The target was a WYL domain-containing protein, or possibly a single domain of one. Its binding site spanned several β-strands and their neighbouring loops, with nonpolar side chains lying among charged ones.

Target sequence: MNGLIAAAIEQRRLLKLVYSAGSRIVEPHVYGRTSDSKELLRCYQLAGESASRHRAGWKLLRARDVAAIEVLDVRFEPRAGYKPGDPAIRQVFARV

The starting binder was a helical miniprotein of 89 residues: QVEAAASRSPRIRAALRRLERRFSRLLPGLAREVRTLFEIGFANDPDDAEQWLENVYRLFLRQVDPAHRPRLTRAYRRMRRFIRRVARQ

Modelled complex:
């Protein structure tokens, strides 16, 4: 479990997520573990790299793929219409 | 087509740097965060730039000193109008 991700969700703060291909800035909404022990992060991406193109939008990211994490001092409100119950996430570590 | 996209990108980028400086002055306690959002938030497509700008504006509007809100809103509206103008031509 990554404590920075959980804390950012609880405090409703933005995350900068660093990948090998580049960085993303996201509003983290749900963080938890699947039945096969993968850790997933449901978030709204505001900016940054994507496999196909730069686009804002909902993403489901593997925590293992993130090389570095920075918690930003900018707060956000949960987005209308997000699904807090993701069936893939069996054990919730944090949610907004 | 490609030439038109390259011409628009430098103009949008220059305008975003000016907006970044204005937002940083209006939000001095969050200047580092403003810089980070603008550095990562460059968009190649004007429609993506407008969506990004609205998201960033809404975030900072909630956190800016209320006395500075009219200035923040005015800067946002000017940049939005510029992006929309570039998107048409």
């Amino acid at each position: 479990m990554n404590g920075l991700i959980a804390a950012a969700i609880e405090q409703r703060r933005l995350l900068k997520l660093v990948y090998s291909a580049g960085s993303r800035i996201v509003e983290p909404h749900v963080y938890g573990r699947t039945s096969d022990s993968k850790e997933l992060l449901r978030c709204y991406q505001l900016a940054g790299e994507s496999a196909s193109r730069h686009r804002a939008g909902w993403k489901l990211l593997r925590a293992r793929d993130v090389a570095a994490i920075e918690v930003l001092d900018v707060r956000f409100e949960p987005r209308a219409g997000y699904k807090p119950g993701d069936p893939a996430i069996r054990q919730v570590f944090a949610r907004v | 087509q490609v030439e038109a996209a390259a011409s628009r990108s430098p103009r949008i980028r220059a305008a975003l740097r000016r907006l970044e400086r204005r937002f940083s002055r209006l939000l001095p306690g969050l200047a580092r965060e403003v810089r980070t959002l603008f550095e990562i938030g460059f968009a190649n497509d004007p429609d993506d730039a407008e969506q990004w700008l609205e998201n960033v504006y809404r975030l900072f509007l909630r956190q800016v000193d209320p006395a500075h809100r009219p200035r923040l809103t005015r800067a946002y509206r000017r940049m939005r109008r510029f992006i929309r103008r570039v998107a048409r031509q």

Its second helix lay against target Ile25, Ala47 and Asp73, while its third reached target Leu46, Val74, Phe76 and Arg79. All structures and changes in binding described here were computed, and none was confirmed by measurement. Each candidate was made from, and compared with, the best design up to that point, called the parent sequence. Mutated positions always belong to the binder.

## Candidate 1: position 52

The first mutation put phenylalanine in place of Trp52, a third-helix residue that only grazed target Leu46 and Ala47. It was classified as affinity-enhancing in the prediction. Phe52 settled against target Ala47, although binder Leu30, Glu33 and Gln63 each lost a contact elsewhere. The smaller ring probably fitted this nonpolar spot more easily. This candidate became the parent sequence.

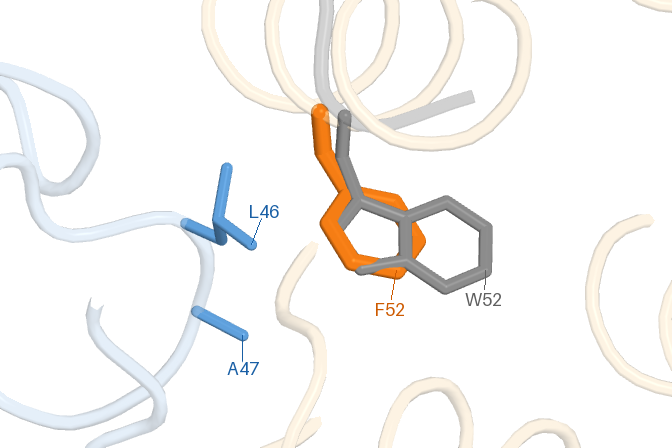
Phenylalanine in place of Trp52 beside target Leu46 and Ala47, with the old side chain gray, the new one orange and target residues blue. Only one of the repeated predictions is pictured each time, with dashes for its possible hydrogen bonds; a bond that most other predictions lack is treated as absent in the text.

## Candidate 2: positions 37, 51 and 63

This candidate had tryptophan in place of Leu37, alanine in place of Gln51 and aspartate in place of Gln63. Leu37, in the second helix, had rested on target Ile25. In the third helix, Gln51 had brushed target Tyr44 and Ala56, and Gln63 had hydrogen-bonded to the backbone of target Arg75.

The variant seemed, in the model, to bind far less strongly than the parent sequence. No reliable binding arrangement emerged. Tryptophan may have been too bulky beside target Ile25, but the three effects could not be separated.

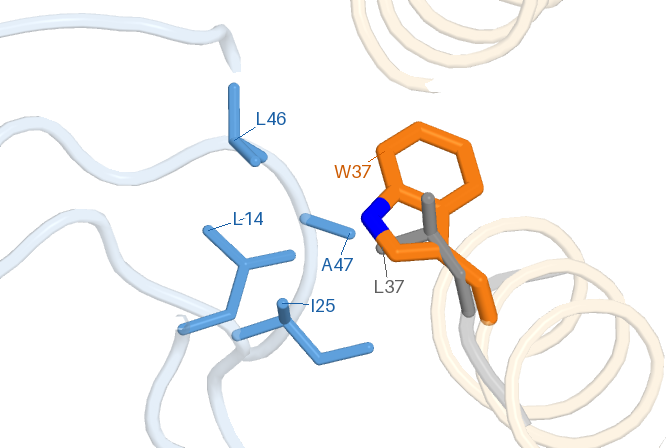
Tryptophan in place of Leu37, with target Leu14, Ile25, Leu46 and Ala47.

## Candidate 3: positions 55 and 59

Histidine was introduced in place of both Asn55 and Leu59 in the third helix. Asn55 had touched target Leu46 and hydrogen-bonded to target Arg79, while Leu59 had nestled among target Leu14, Val74 and Phe76.

What the calculation showed was much looser binding, with no dependable placement on the target. A polar ring at position 59 plausibly suited its greasy surroundings poorly, though His55 may have contributed.

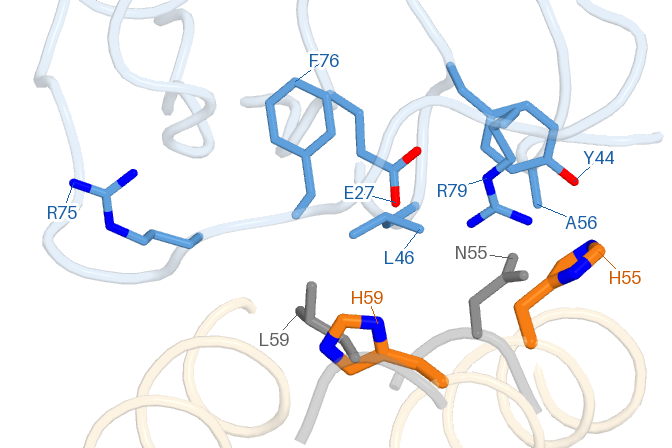
Histidine in place of Asn55 and Leu59, near target Tyr44, Leu46, Phe76 and Arg79.

## Candidate 4: positions 40, 42 and 55

The mutations were valine in place of Ile40, asparagine in place of Phe42 and aspartate in place of Asn55. Ile40, in the second helix, had contacted target Lys16, Ser23, Ile25 and Ala47. The loop residue Phe42 had skimmed target Arg55, and Asn55 had met target Leu46 and Arg79.

Should the binder carry all three, its affinity was predicted to rise. Asp55 formed a salt bridge with target Arg79 and a hydrogen bond with target Tyr44. Val40 traded target Lys16 for Arg24, while Asn42 made no lasting contact. Binder Leu59 shifted from target Val74 toward Leu46. The new charge pair was an attractive explanation, but no mutation was tested alone. All three entered the parent sequence.

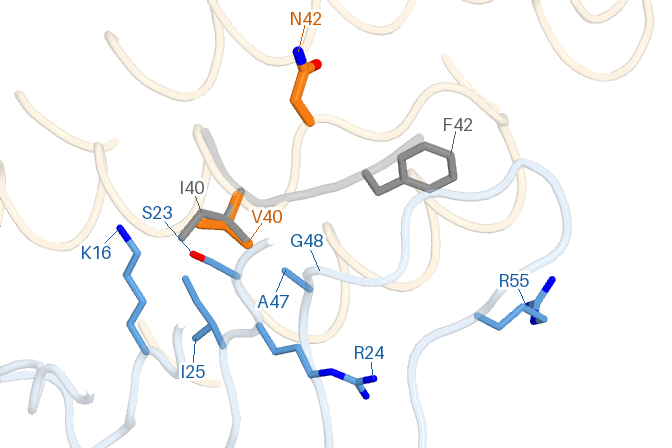
Valine in place of Ile40 and asparagine in place of Phe42, near target Ser23, Ile25, Ala47 and Arg55.

## Candidate 5: positions 33 and 59

Aspartate was put in place of Glu33, and isoleucine in place of Leu59. Glu33, in the second helix, had touched target Val74 and the like-charged Asp73. Leu59 had lain against target Leu14, Leu46 and Phe76.

With these mutations, computed binding came out about equal to that of the parent sequence, which was retained. Asp33 hydrogen-bonded to the backbone of target Asp73 and Val74, while Ile59 lost target Phe76. The nonpolar patch apparently tolerated a differently branched hydrocarbon.

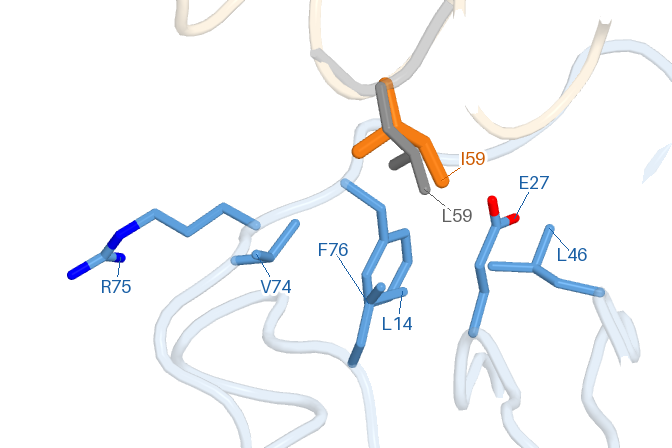
Isoleucine in place of Leu59, with target Leu14, Leu46, Val74 and Phe76.

## Candidate 6: position 51

Glutamate was substituted in place of Gln51, which had only light contact with target Tyr44 and Ala56. The prediction classed this mutation as affinity-reducing. Glu51 leaned on target Ala56, and binder Asp55 lost its hold on target Tyr44. A second negative charge one helical turn from Asp55 may have disturbed that residue.

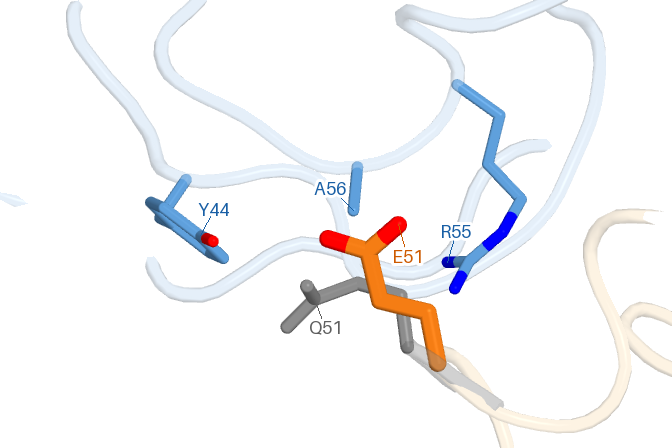
Glutamate in place of Gln51, with target Tyr44, Arg55 and Ala56.

## Candidate 7: positions 60, 62 and 63

The third helix received methionine in place of Phe60, lysine in place of Arg62 and asparagine in place of Gln63. Phe60 and Gln63 had touched target Val74, with Gln63 also bonding to the backbone of target Arg75. Arg62 had formed a salt bridge with target Glu77.

The modelled variant appeared to bind about as strongly as the parent sequence and was not kept. Lys62 preserved the salt bridge and Asn63 the hydrogen bond, although Met60 scarcely reached target Val74. Conserving the charge and the amide probably limited the effect.

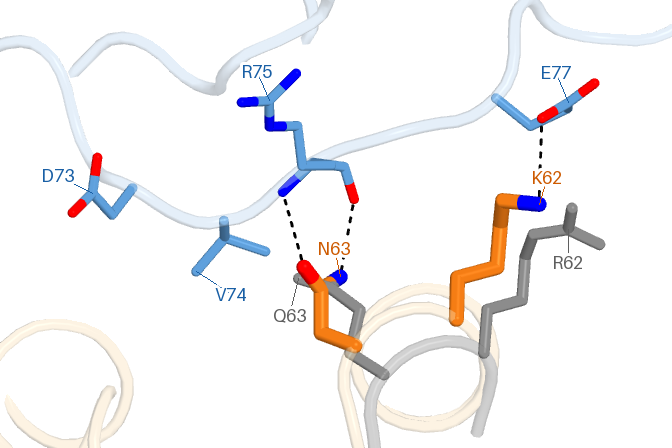
Lysine in place of Arg62 and asparagine in place of Gln63, with target Asp73, Val74, Arg75 and Glu77.

## Candidate 8: positions 32, 52 and 60

This candidate carried asparagine in place of Arg32, tryptophan in place of Phe52 and tyrosine in place of Phe60. Arg32, in the second helix, had paired with target Glu70, while the two phenylalanines had rested on target Ala47 and Val74, respectively.

Introducing these mutations gave much looser predicted binding and no trustworthy complex. The variant reversed the first gain and removed a charged partner for target Glu70. Since the starting binder had accommodated Trp52, that reversal was probably only part of the explanation.

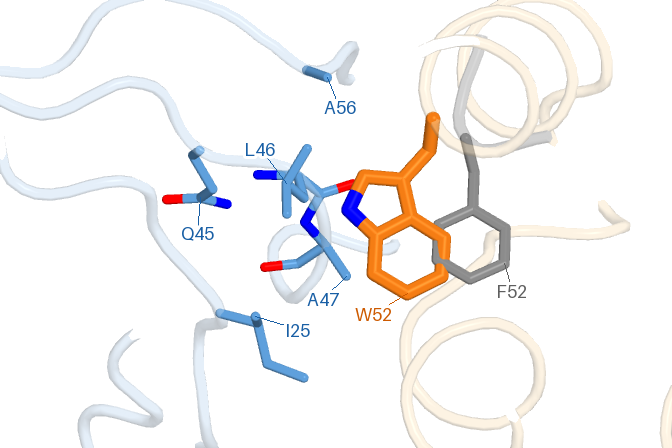
Tryptophan in place of Phe52, overlaid on the parent's pose near target Ile25, Leu46 and Ala47.

## Candidate 9: positions 51 and 55

Tryptophan went in place of Gln51, and glutamine in place of Asp55. Gln51 had been at the fringe of target Tyr44 and Ala56, whereas Asp55 had engaged target Tyr44, Leu46 and Arg79.

Should the binder carry this pair, its affinity was expected to hold steady, so the parent sequence stayed. Trp51 spread across target Tyr44, Leu46 and Ser52, and Gln55 reached target Arg79 through a hydrogen bond. The added packing may have offset the loss of the salt bridge and of binder Phe52's contact with target Ala47.

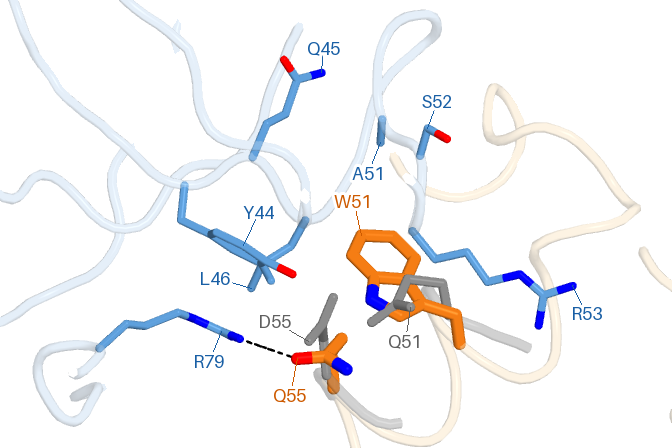
Tryptophan in place of Gln51 and glutamine in place of Asp55, near target Tyr44, Leu46, Ser52 and Arg79.

## Candidate 10: positions 52 and 55

The mutations were aspartate in place of Phe52, which had covered target Ala47, and glutamate in place of Asp55, the partner of target Tyr44 and Arg79. With both, computed binding came out far weaker than for the parent sequence, and the binder's position was uncertain. Placing a charge against a nonpolar surface was the likelier problem, though the longer acid at position 55 could also have mattered.

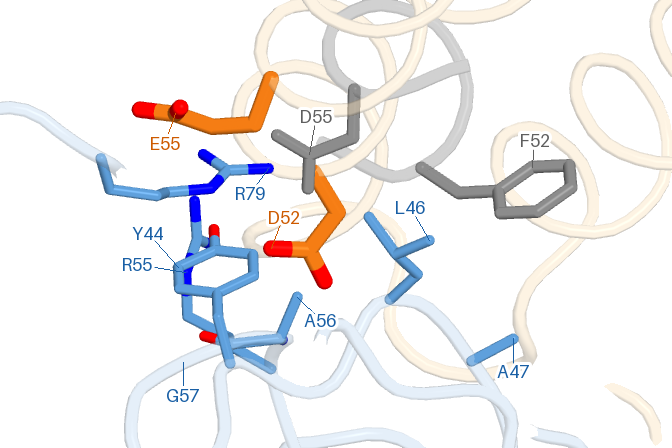
Aspartate in place of Phe52 and glutamate in place of Asp55, overlaid on the parent's pose near target Tyr44, Leu46, Ala47 and Arg79.

## Candidate 11: position 48

Glutamate was placed in the third helix instead of Asp48, which had lain against target Arg55. Its predicted classification was affinity-neutral, and it was not adopted. Glu48 kept the same contact, suggesting that either acid could sit beside this positive side chain.

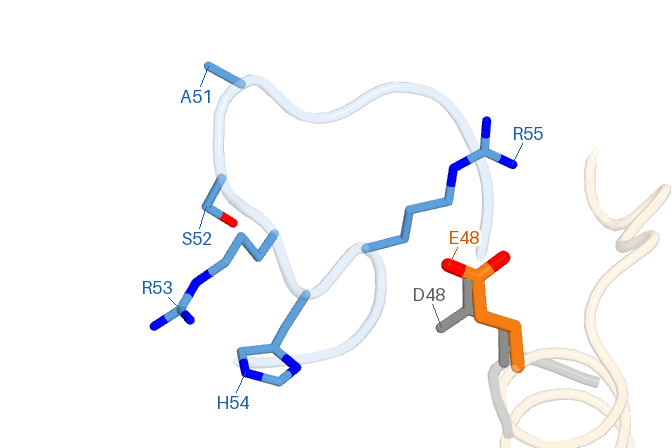
Glutamate in place of Asp48, beside the target segment from Ala51 to Arg55.

## Candidate 12: positions 52 and 59

This candidate had leucine in place of Phe52 and histidine in place of Leu59. The old side chains had touched target Ala47 and the target's Leu14, Leu46 and Phe76 cluster, respectively.

It seemed from the modelling to bind far less strongly than the parent sequence, with no well-defined complex. His59 had now appeared in two large predicted losses, strengthening the suspicion that the cluster disfavored polar groups, although it was never tested alone.

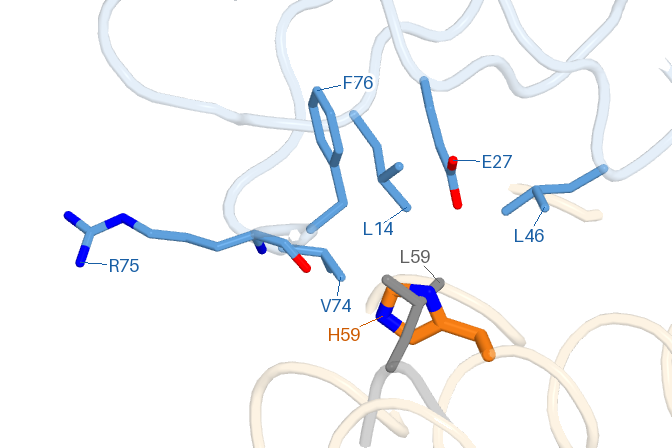
Histidine in place of Leu59, with target Leu14, Leu46, Val74 and Phe76.

## Candidate 13: positions 32, 62 and 63

Here glutamine stood in place of Arg32, glutamate in place of Arg62 and leucine in place of Gln63. The arginines had formed salt bridges with target Glu70 and Glu77, respectively, and Gln63 had met target Val74 and the Arg75 backbone.

Making these changes led to much looser predicted binding, without a credible docked structure. Together they removed the groups behind three polar interactions and probably set Glu62 against the like-charged target Glu77.

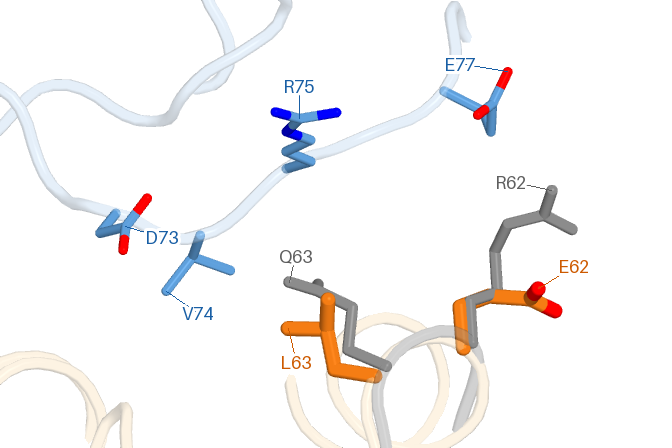
Glutamate in place of Arg62 and leucine in place of Gln63, overlaid on the parent's pose near target Val74, Arg75 and Glu77.

## Candidate 14: position 33

Aspartate in place of Glu33, the neighbor of target Asp73 and Val74, was now tried alone. Should the binder carry only this mutation, its affinity was predicted to stay level, and the parent sequence was retained. Asp33 again bonded to the backbone of both target residues and touched target Leu72. However, binder Arg32 lost its salt bridge and binder Thr36 its contact with target Leu72, perhaps cancelling the gains.

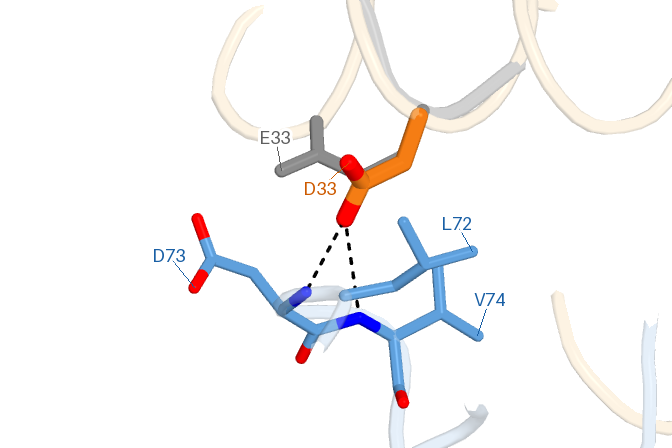
Aspartate in place of Glu33, with target Leu72, Asp73 and Val74.

## Candidate 15: positions 40 and 63

Histidine was introduced in place of Val40, and methionine in place of Gln63. Val40 had contacted target Ser23, Arg24, Ile25 and Ala47, and Gln63 had engaged target Val74 and Arg75.

With this pair, modelled binding came out about equal to that of the parent sequence, and neither mutation was kept. His40 touched target Lys16, Ile25 and Ala47 and made a backbone-to-backbone hydrogen bond with target Gly48. Met63 retained only target Val74, so its lost hydrogen bond was apparently dispensable in this setting.

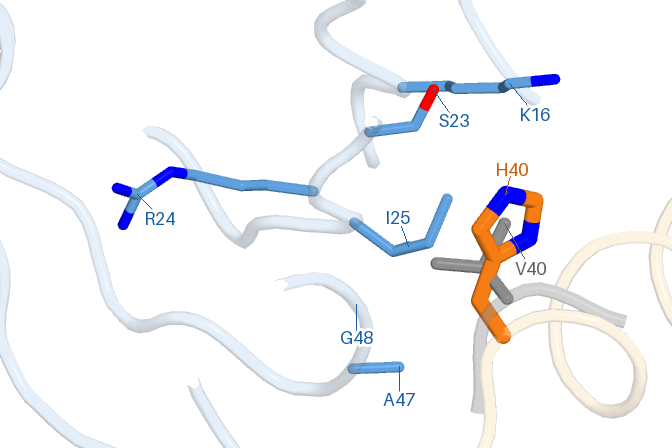
Histidine in place of Val40, near target Lys16, Ile25, Ala47 and Gly48.

## Candidate 16: positions 33 and 43

Aspartate in place of Glu33 was combined with histidine in place of Ala43. Glu33 had lain beside target Asp73 and Val74, while the loop residue Ala43 had no persistent target contact.

The combination was classified by prediction as affinity-enhancing. Asp33 made its familiar backbone hydrogen bonds, and His43 reached target Ala47 and Arg55. Because Asp33 alone had been neutral, the gain probably came from the larger loop side chain, by itself or in cooperation with Asp33. Both mutations entered the parent sequence.

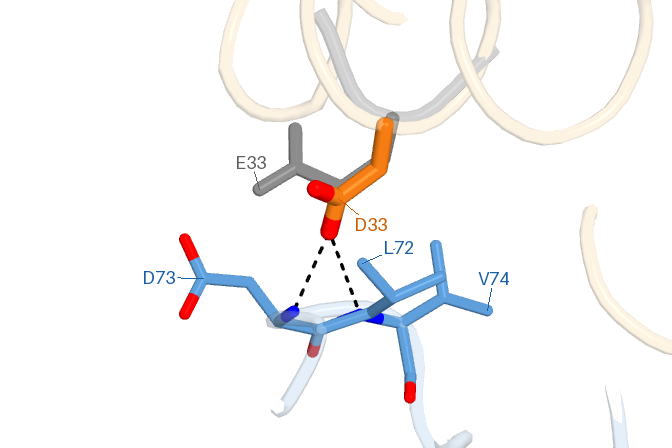
Aspartate in place of Glu33, beside target Leu72, Asp73 and Val74.

## Candidate 17: positions 33, 43 and 52

The mutations were histidine in place of Asp33, threonine in place of His43 and lysine in place of Phe52. Asp33 had gripped the target from Leu72 to Val74, His43 had touched target Ala47 and Arg55, and Phe52 had also rested on target Ala47.

The variant appeared in the calculation to bind far less strongly than the parent sequence. His33 kept only target Val74, Thr43 made no stable contact, and Lys52 merely grazed target Leu46 and Ala47. Weakening several attachment points at once probably explained the size of the loss.

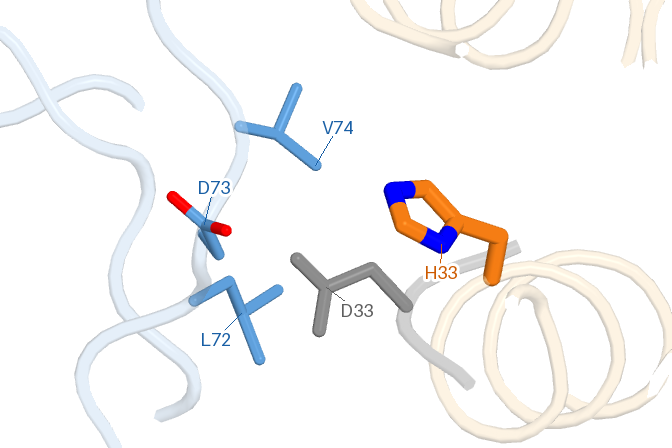
Histidine in place of Asp33, with target Leu72, Asp73 and Val74.

## Candidate 18: position 51

Methionine was put in place of Gln51, still only lightly touching target Tyr44 and Ala56. What the prediction showed was steady binding, and the mutation was not adopted. Met51 lay against target His54 and Ala56, while binder Asp55 lost its hydrogen bond to target Tyr44. The new packing may have balanced that loss.

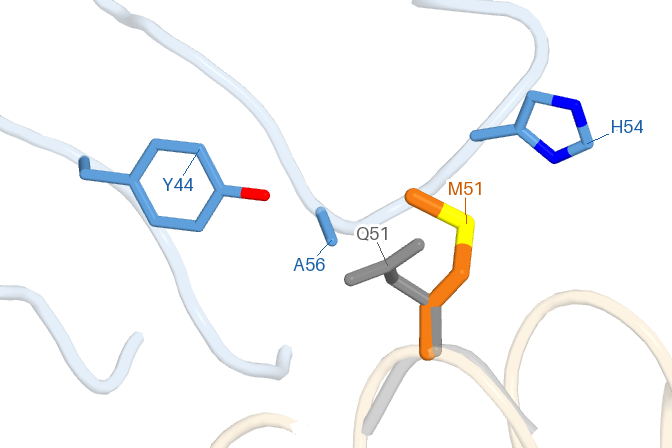
Methionine in place of Gln51, with target Tyr44, His54 and Ala56.

## The resulting binder

The best design overall was candidate 16: QVEAAASRSPRIRAALRRLERRFSRLLPGLARDVRTLFEVGNHNDPDDAEQFLEDVYRLFLRQVDPAHRPRLTRAYRRMRRFIRRVARQ

It differed from the starting binder by Asp33, Val40, Asn42, His43, Phe52 and Asp55. It was predicted to bind far better than the start, and its interface was modelled with confidence.

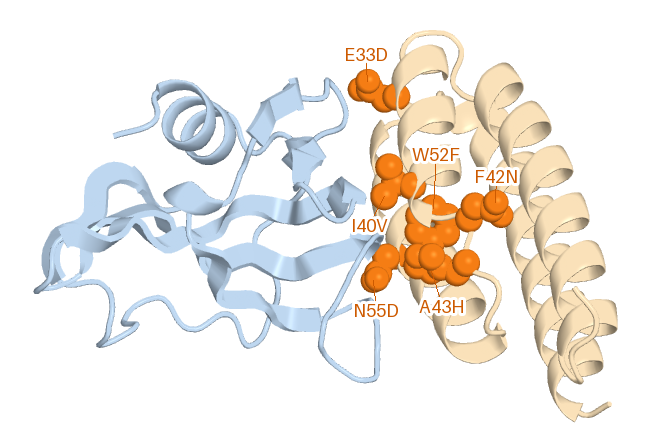
The final complex, with the target pale blue, the binder pale orange and side chains that differ from the start as orange spheres.

The predictions favored a nonpolar core: leucine at binder position 37 against target Leu14 and Ile25, leucine or isoleucine at 59 against target Leu14 and Leu46, and phenylalanine at 52 on target Ala47. Binder Leu30 and Phe60 added packing on target Val74. Valine at 40 covered target Ile25, though histidine was tolerated, and histidine at 43 extended the interface to target Ala47 and Arg55.

Around this core, the favored design placed aspartate at 55 toward target Tyr44 and Arg79, an acid at 48 beside target Arg55, and aspartate at 33 along the backbone of target Asp73 and Val74. A positive residue suited position 62 near target Glu77, while position 63 accepted an amide or methionine.

The predictions argued against glutamate at 51. With less certainty, because these mutations came in combinations, they also disfavored a charge at 52, histidine at 59, tryptophan at 37, an acid at 62 and the removal of Arg32.